# Editing a nanobody against a Thermotogota HMA domain

The target was an HMA domain-containing protein from a Thermotogota bacterium, possibly just one domain of it.

Target sequence: MMNRLHILQFSQQLEESQAREIESLLEKLEGVIQAGVDADAGTLEVEYDDAVVSKFQIADFLKSHGYSVRV

Starting nanobody: QVQLVESGGGLVQAGGSLRLSCAASGITLSDYAVGWYRQAPGKERELVAGITTSGSNKYYADSVKGRFTISRDNAKNTVYLQMNSLKPEDTAVYYCAAEGGDPSDEDYWGQGTQVTVSS

Backbone model:
């Protein structure tokens, strides 16, 4: 088990309310430890347990909620 | 030099089965989460299945759940996608990807293998 930290780039501009929603959604996803979204930079910084979840799944989860990140 | 090479694609009748392989060189694949993606002409690439570094945590898209199985064989440095009960809508180029290790690492991608399912 190891915590992994990644910075992902959104494909879209975000409002602050969207950034807070994304953080809330990700913090409920099993294996995600912390998530921070910088709406101005369009970036997600996510820490997760790489034995439980991958950035591929995180990206796919966000896509299902209308948010695209580059993988 | 890191390489992921997919194999096992081909033409198969609906209801048939194929097993795809993703063989890695230049990395120890068991240290990486691996995803199988597919892309049909005119469609966005989609995640089909994933396996985490533990090897026991697996993900499947709803469209393939119950039909596809991802697995890994660490001794062969290979990840597999067993595809059963194939449908014409499974027709696509299938790619494997391994998740890079830190924020600045690139992911590794294979060049893809074609799967064509005829009715």
């Amino acid at each position: 088990m190891m915590n992994r930290l990644h910075i992902l780039q959104f494909s879209q501009q975000l409002e602050e309310s969207q950034a807070r929603e994304i953080e809330s959604l990700l913090e409920k996803l099993e294996g995600v430890i912390q998530a921070g979204v910088d709406a101005d930079a369009g970036t997600l910084e996510v820490e997760y347990d790489d034995a439980v979840v991958s950035k591929f799944q995180i990206a796919d989860f966000l896509k299902s909620h209308g948010y695209s990140v580059r993988v | 030099q890191v390489q992921l090479v997919e194999s096992g694609g081909g033409l198969v009748q609906a209801g048939g089965s194929l097993r795809l392989s993703c063989a890695a060189s230049g990395i120890t694949l068991s240290d990486y989460a691996v995803g199988w993606y597919r892309q049909a002409p005119g469609k966005e690439r989609e995640l089909v299945a994933g396996i985490t570094t533990s090897g026991s945590n697996k993900y499947y898209a709803d469209s393939v759940k119950g039909r596809f199985t991802i697995s890994r064989d660490n001794a062969k440095n290979t990840v597999y996608l067993q595809m059963n009960s194939l449908k014409p809508e499974d027709t696509a180029v299938y790619y494997c990807a391994a998740e890079g290790g830190d924020p600045s690492d690139e992911d590794y991608w294979g060049q893809g293998t074609q799967v064509t399912v005829s009715s």

All structures and binding effects here were computed, not measured, and may be mistaken. Numbering runs sequentially along each chain, without an antibody scheme.

In the starting model, binder Y37, L47, A97 and E99 gathered around F56 on a target helix. CDR2 lay along the target loop from D50 to V53, while CDR3 reached target R4, H6, Y48 and K55. This design was the first lead, and each variant was built on the lead of the moment.

## 1. Position 107

The edit was D to Q at position 107, where the aspartate formed a salt bridge with target K55. Carrying it, the binder was predicted to bind worse than the current lead. Glutamine hydrogen-bonded to K55 instead, and binder T53 lost two hydrogen bonds to target D50. Which change mattered was unclear.

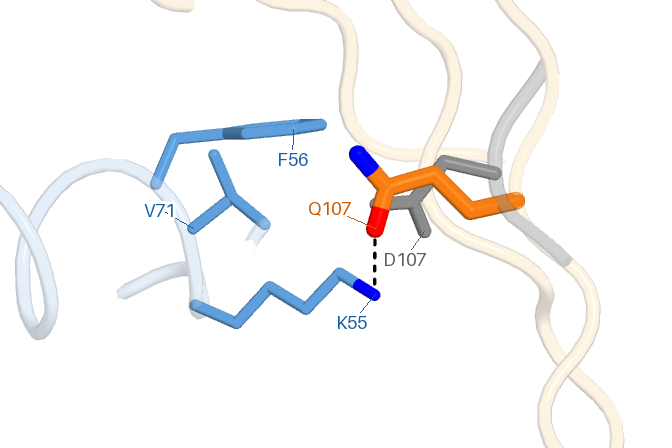
D to Q at position 107 near target K55, F56 and V71, with the old side chain gray, the new one orange and target residues blue. Each close-up shows one of several predicted models, with close polar atoms joined by dashes; the text counts only contacts that most of the models share.

## 2. Position 59

Y to G at position 59 removed a tyrosine that rested against target Q57 and hydrogen-bonded to target D60. The modelled interface was plausibly less stable. No reliable pose emerged, but glycine presumably could replace neither the ring nor its hydroxyl.

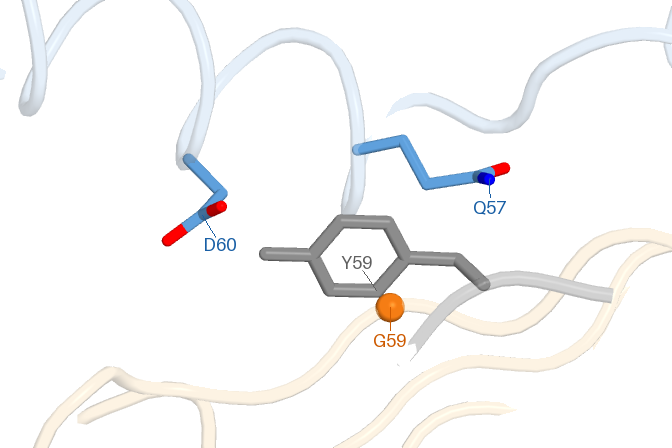
Y to G at position 59, with target Q57 and D60.

## 3. Positions 52, 101 and 103

This variant combined T to S at position 52, G to I at 101 and P to T at 103. T52 lay against target A51, V52 and V53, the G101 backbone bonded to target R4, and P103 grazed target L5 to I7. The binder appeared to bind less tightly in the prediction. S52 contacted only A51, I101 lost the R4 bond, and T103 leaned on target H6. Losing threonine's methyl at 52 may have contributed, but no edit was isolated.

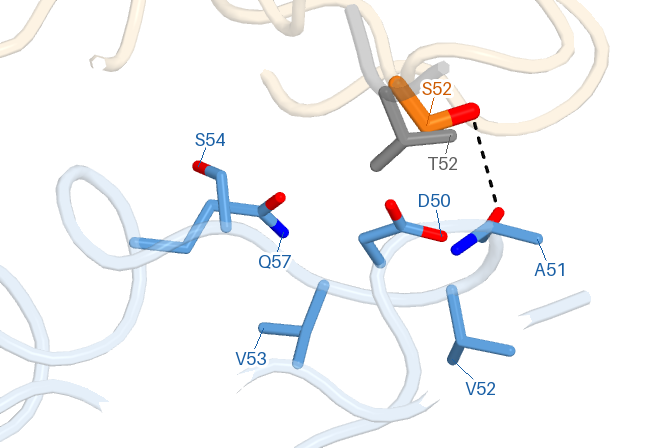
T to S at position 52, with target A51, V52 and V53.

## 4. Position 31

The binder was changed from D to R at position 31, which only brushed target R4. No net effect on binding was predicted, and the edit was not kept. Arginine stayed equally peripheral, probably explaining why charge reversal mattered so little.

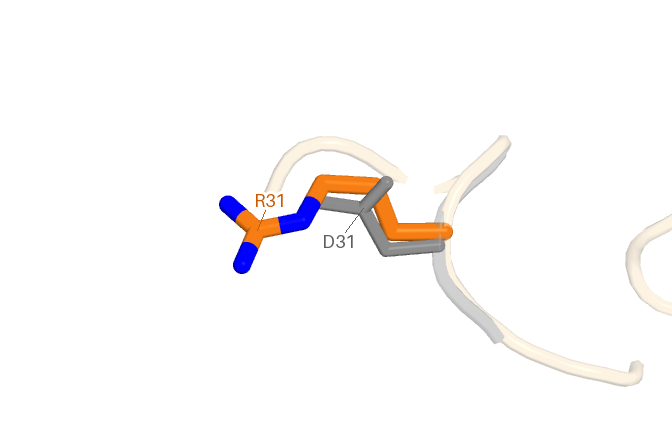
D to R at position 31, with no target residue close enough to draw.

## 5. Positions 35, 57 and 100

The edits were G to D at position 35, N to T at 57 and G to N at 100. G35 skimmed target F56, N57 contacted target A51 and V52, and the G100 backbone bonded to target R4 and H6. Predicted affinity was severely compromised, and the binder could not be placed confidently. A carboxylate beside the aromatic F56 may have been costly, though any of the edits could have been responsible.

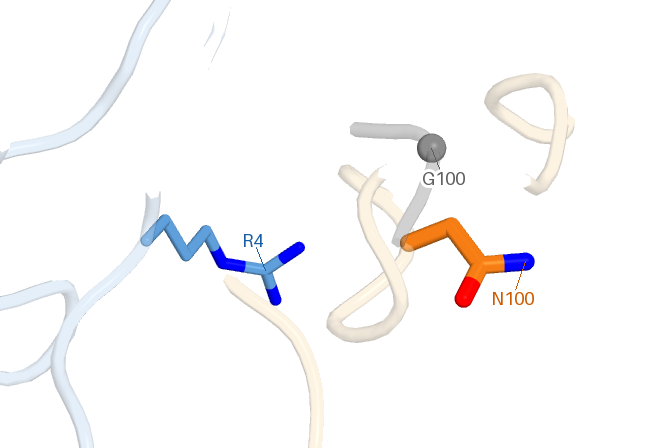
G to N at position 100, with target R4.

## 6. Positions 52, 59 and 107

T to L at position 52, Y to R at 59 and D to E at 107 replaced residues touching the target's A51 to V53, Q57 and D60, and K55, respectively. Carrying these edits, the binder was predicted to bind far worse than the current lead. With no dependable pose, crowding by the larger leucine remained only one possible cause.

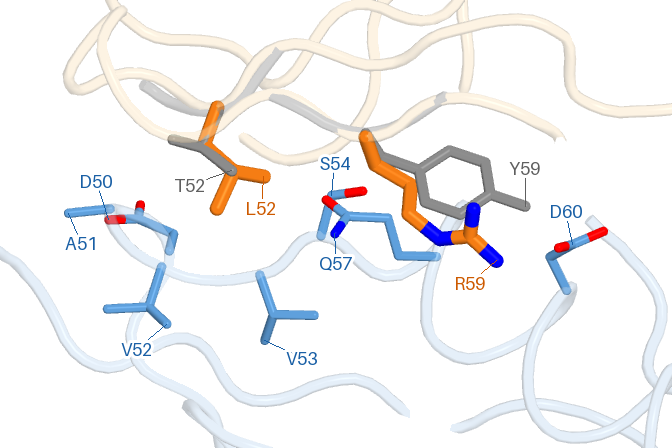
T to L at position 52 and Y to R at 59, laid onto the earlier design's pose beside target D50 to S54, Q57 and D60.

## 7. Positions 33, 53 and 103

This variant joined A to S at position 33, T to I at 53 and P to A at 103. T53 hydrogen-bonded to target D50, while A33 lightly touched target S54 and F56, and P103 the target's L5 to I7. The computed interface was plausibly less stable. I53 rested on D50 without hydrogen bonds, and S33 and A103 remained marginal. The missing hydroxyl at 53 was a plausible contributor, though not tested separately here.

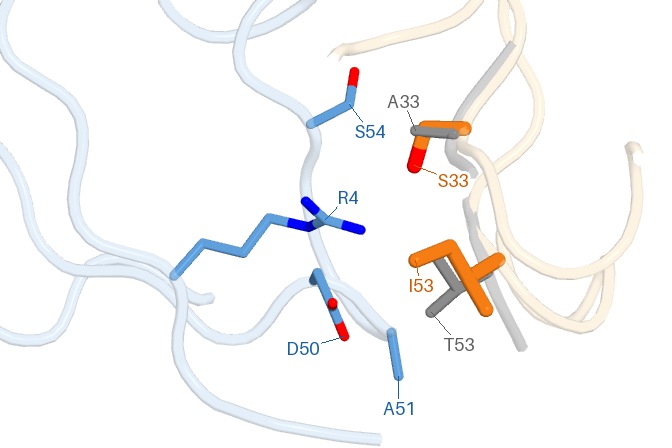
T to I at position 53 and A to S at 33, with target R4, D50, A51 and S54.

## 8. Positions 97, 103 and 107

The edits were A to L at position 97, P to K at 103 and D to Q at 107. A97 sat against target F56, P103 brushed target L5 to I7, and D107 paired with target K55. The modelled binder appeared to bind far less tightly, and its pose was uncertain. Q107 had already been unfavorable alone, and leucine may also have crowded F56.

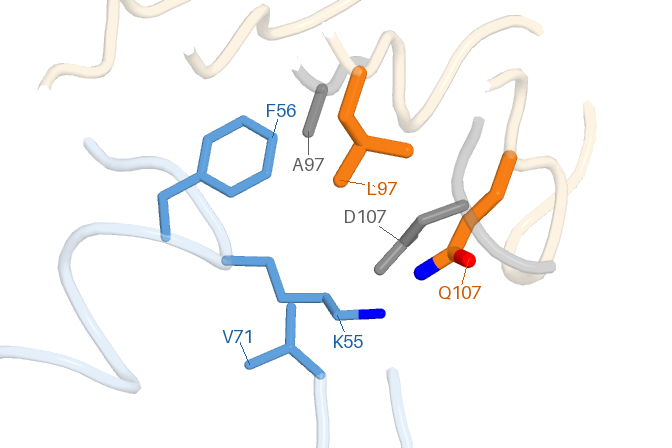
D to Q at position 107 and A to L at 97, with target K55, F56 and V71.

## 9. Position 101

The binder was changed from G to L at position 101, whose backbone hydrogen-bonded to target R4. Enhanced binding was predicted, and this variant became the current lead. The R4 bond persisted, binder N57 gained a bond to the target V52 backbone, and binder T53 lost two to target D50. The same shifts had accompanied variant 1, so they did not explain the gain. Leucine perhaps restrained a flexible loop.

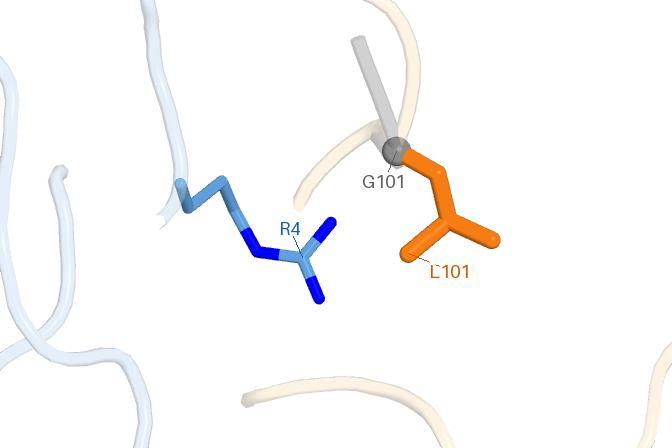
G to L at position 101, with target R4.

## 10. Position 99

E to D at position 99 shortened a side chain that hydrogen-bonded to target H6 and Y48 and lay against target K55 and F56. The edit severely compromised predicted affinity. D99 formed salt bridges with target R4 and K55 but lost Y48, and binder L101 lost its R4 bond. Reach seemed to matter more than added charge pairs.

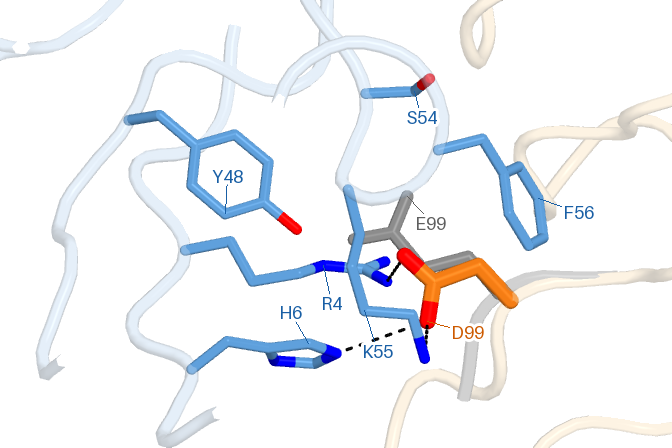
E to D at position 99, with target R4, H6, Y48, K55 and F56.

## 11. Position 53

The edit was T to R at position 53, where threonine bonded to the target D50 backbone. Carrying it, the binder was expected to bind worse than the current lead. Arginine made a salt bridge with D50 but approached target R4. Repulsion and the lost backbone bond probably outweighed the new pairing.

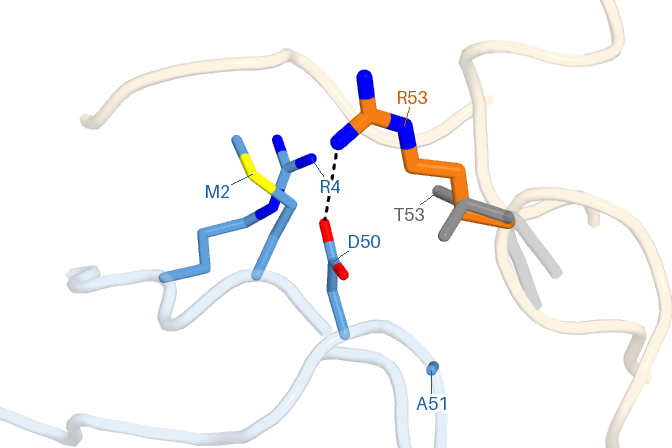
T to R at position 53, with target M2, R4, D50 and A51.

## 12. Position 107

D to G at position 107 removed a side chain that paired with target K55 and touched target F56. The modelled interface was plausibly more stable, and the edit joined L101 in the current lead. Glycine made no lasting contact, and L101 lost its bond to target R4. However, binder E99 gained a salt bridge with R4 and packing against target Y48 and S54. Unlike glutamine, glycine may have given CDR3 room to resettle.

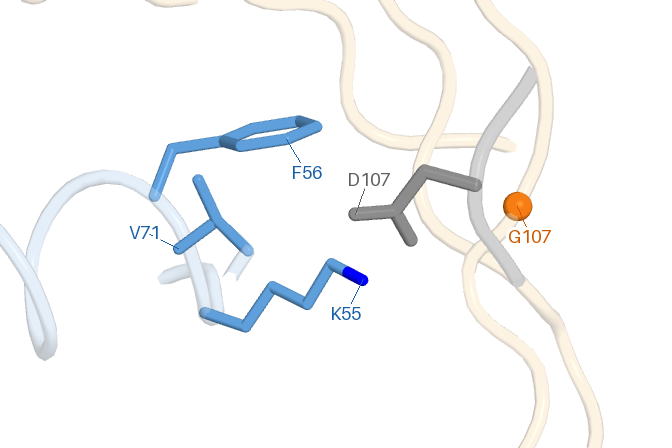
D to G at position 107, with target K55, F56 and V71.

## 13. Position 53

T to S at position 53 trimmed a methyl from the residue bonding to the target D50 backbone. In the prediction, the binder appeared to bind about as tightly, and the current lead stood. Serine only grazed D50, suggesting that this bond alone contributed little.

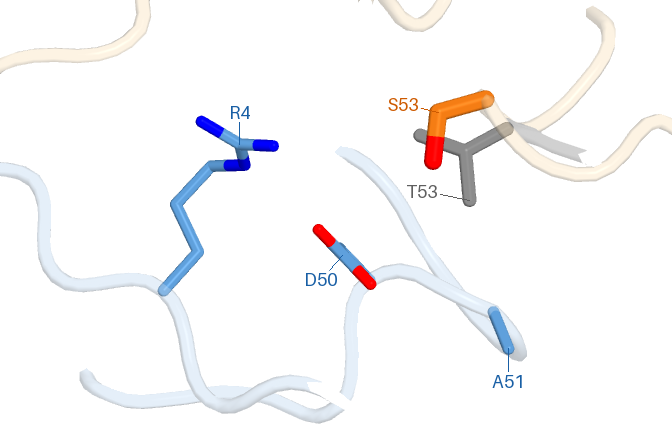
T to S at position 53, with target R4, D50 and A51.

## 14. Positions 32, 53 and 102

The binder was changed by Y to R at position 32, T to S at 53 and D to G at 102. Y32 had no persistent contact, T53 bonded to target D50, and D102 skimmed target L5 and H6. Enhanced binding was predicted, and all three edits entered the current lead.

S53 hydrogen-bonded to both the backbone and side chain of D50, while R32 and G102 made only glancing contacts. Binder D31, A33 and W109 gained interactions with target R4, F56 and V71, respectively. Since S53 alone had been neutral, the gain probably required at least one companion edit.

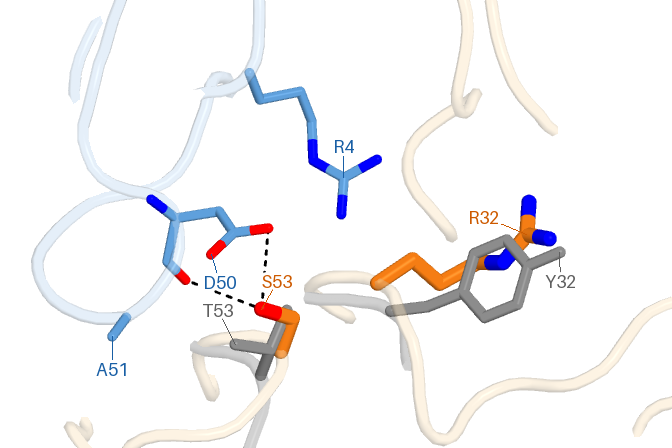
T to S at position 53 and Y to R at 32, with target R4, D50 and A51.

## 15. Position 53

S to P at position 53 replaced the serine now hydrogen-bonded to target D50. Computed affinity was severely compromised, with no trustworthy pose. Proline lacks both a hydroxyl and a backbone NH, so it probably broke those bonds and may have distorted CDR2.

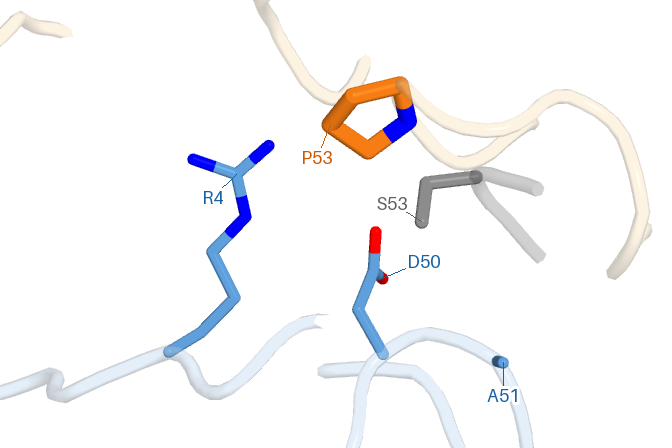
S to P at position 53, with target R4, D50 and A51.

## 16. Position 105

The edit was D to S at position 105, which scarcely reached target H6. Carrying it, the binder was predicted to bind worse than the current lead. Serine remained peripheral, but binder P103 lost its packing against target L5 and I7. The aspartate may have supported the loop's shape.

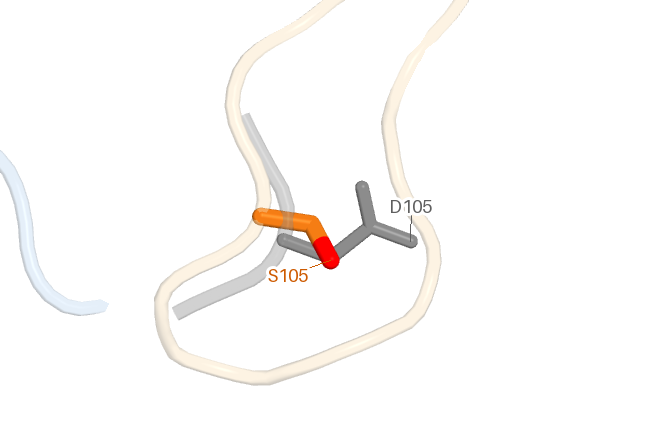
D to S at position 105, with no target residue close enough to draw.

## 17. Position 100

G to D at position 100 added a side chain where the backbone bonded to target H6. The predicted interface was plausibly less stable. That bond disappeared, as did the one from binder E99 to the target K55 backbone. Glycine probably allowed a geometry that aspartate disfavored.

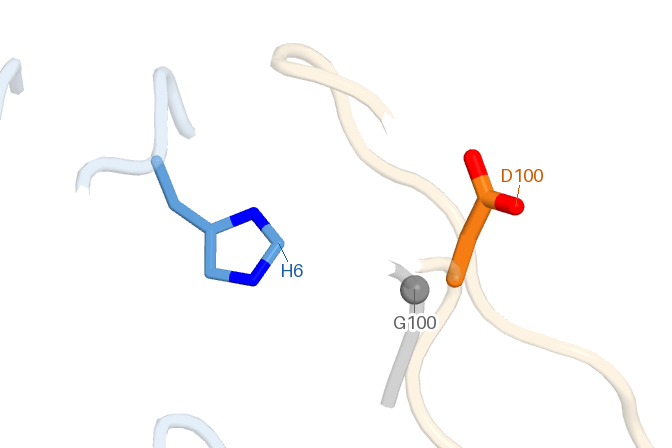
G to D at position 100, with target H6.

## 18. Position 99

E to M at position 99 replaced a glutamate that paired with target R4, hydrogen-bonded to target Y48 and K55, and lay against target S54 to F56. The modelled binder appeared to bind far less tightly and had no convincing pose. Methionine offered similar length, but presumably could not replace the carboxylate's polar bonds.

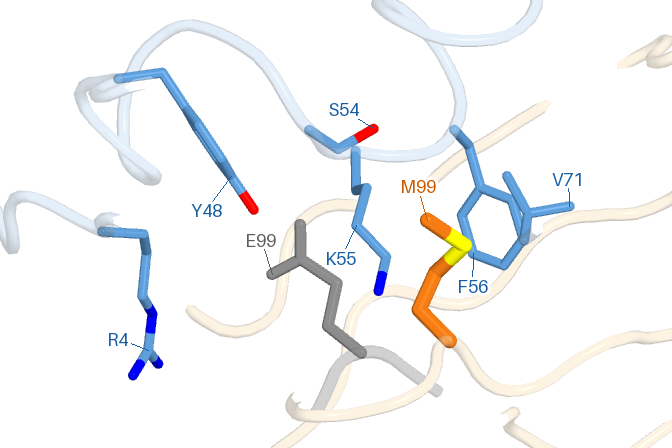
E to M at position 99, with target R4, Y48, S54, K55 and F56.

## The final design and what the target favors

The best design was variant 14, predicted to bind far better than the start. It carried R32, S53, L101, G102 and G107.

Final sequence: QVQLVESGGGLVQAGGSLRLSCAASGITLSDRAVGWYRQAPGKERELVAGITSSGSNKYYADSVKGRFTISRDNAKNTVYLQMNSLKPEDTAVYYCAAEGLGPSDEGYWGQGTQVTVSS

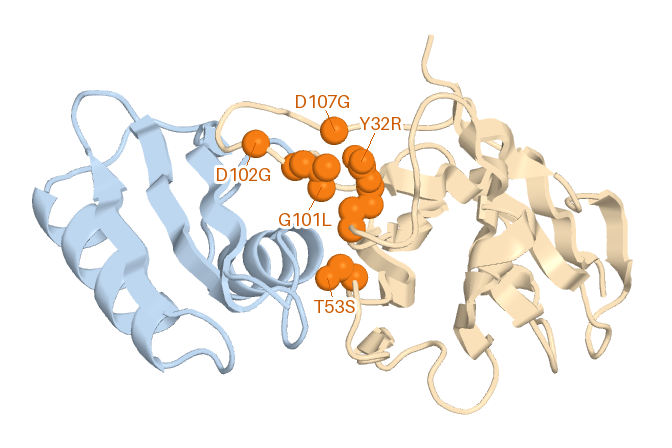
The final complex, with the target pale blue, the binder pale orange and side chains that differ from the start as orange spheres.

The predictions favor glutamate at binder position 99, with both the length and the polarity to engage target R4, Y48 and K55. They favor keeping target F56 enclosed by binder A33, Y37, L47 and A97. Added charge or bulk nearby looked risky, although it was tested only in combinations.

In CDR2, they favor tyrosine at 59 against target Q57 and D60, serine or threonine at 53 beside target D50, and, less certainly, threonine at 52. In CDR3, they favor glycine at 100 and 107, leucine at 101 and aspartate at 105, probably for loop shape.

They disfavor proline or arginine at 53 and a shorter or nonpolar residue at 99. Salt bridges alone were a poor guide: predicted binding fell in two variants where the edited residue gained them, and rose in one where it gave one up.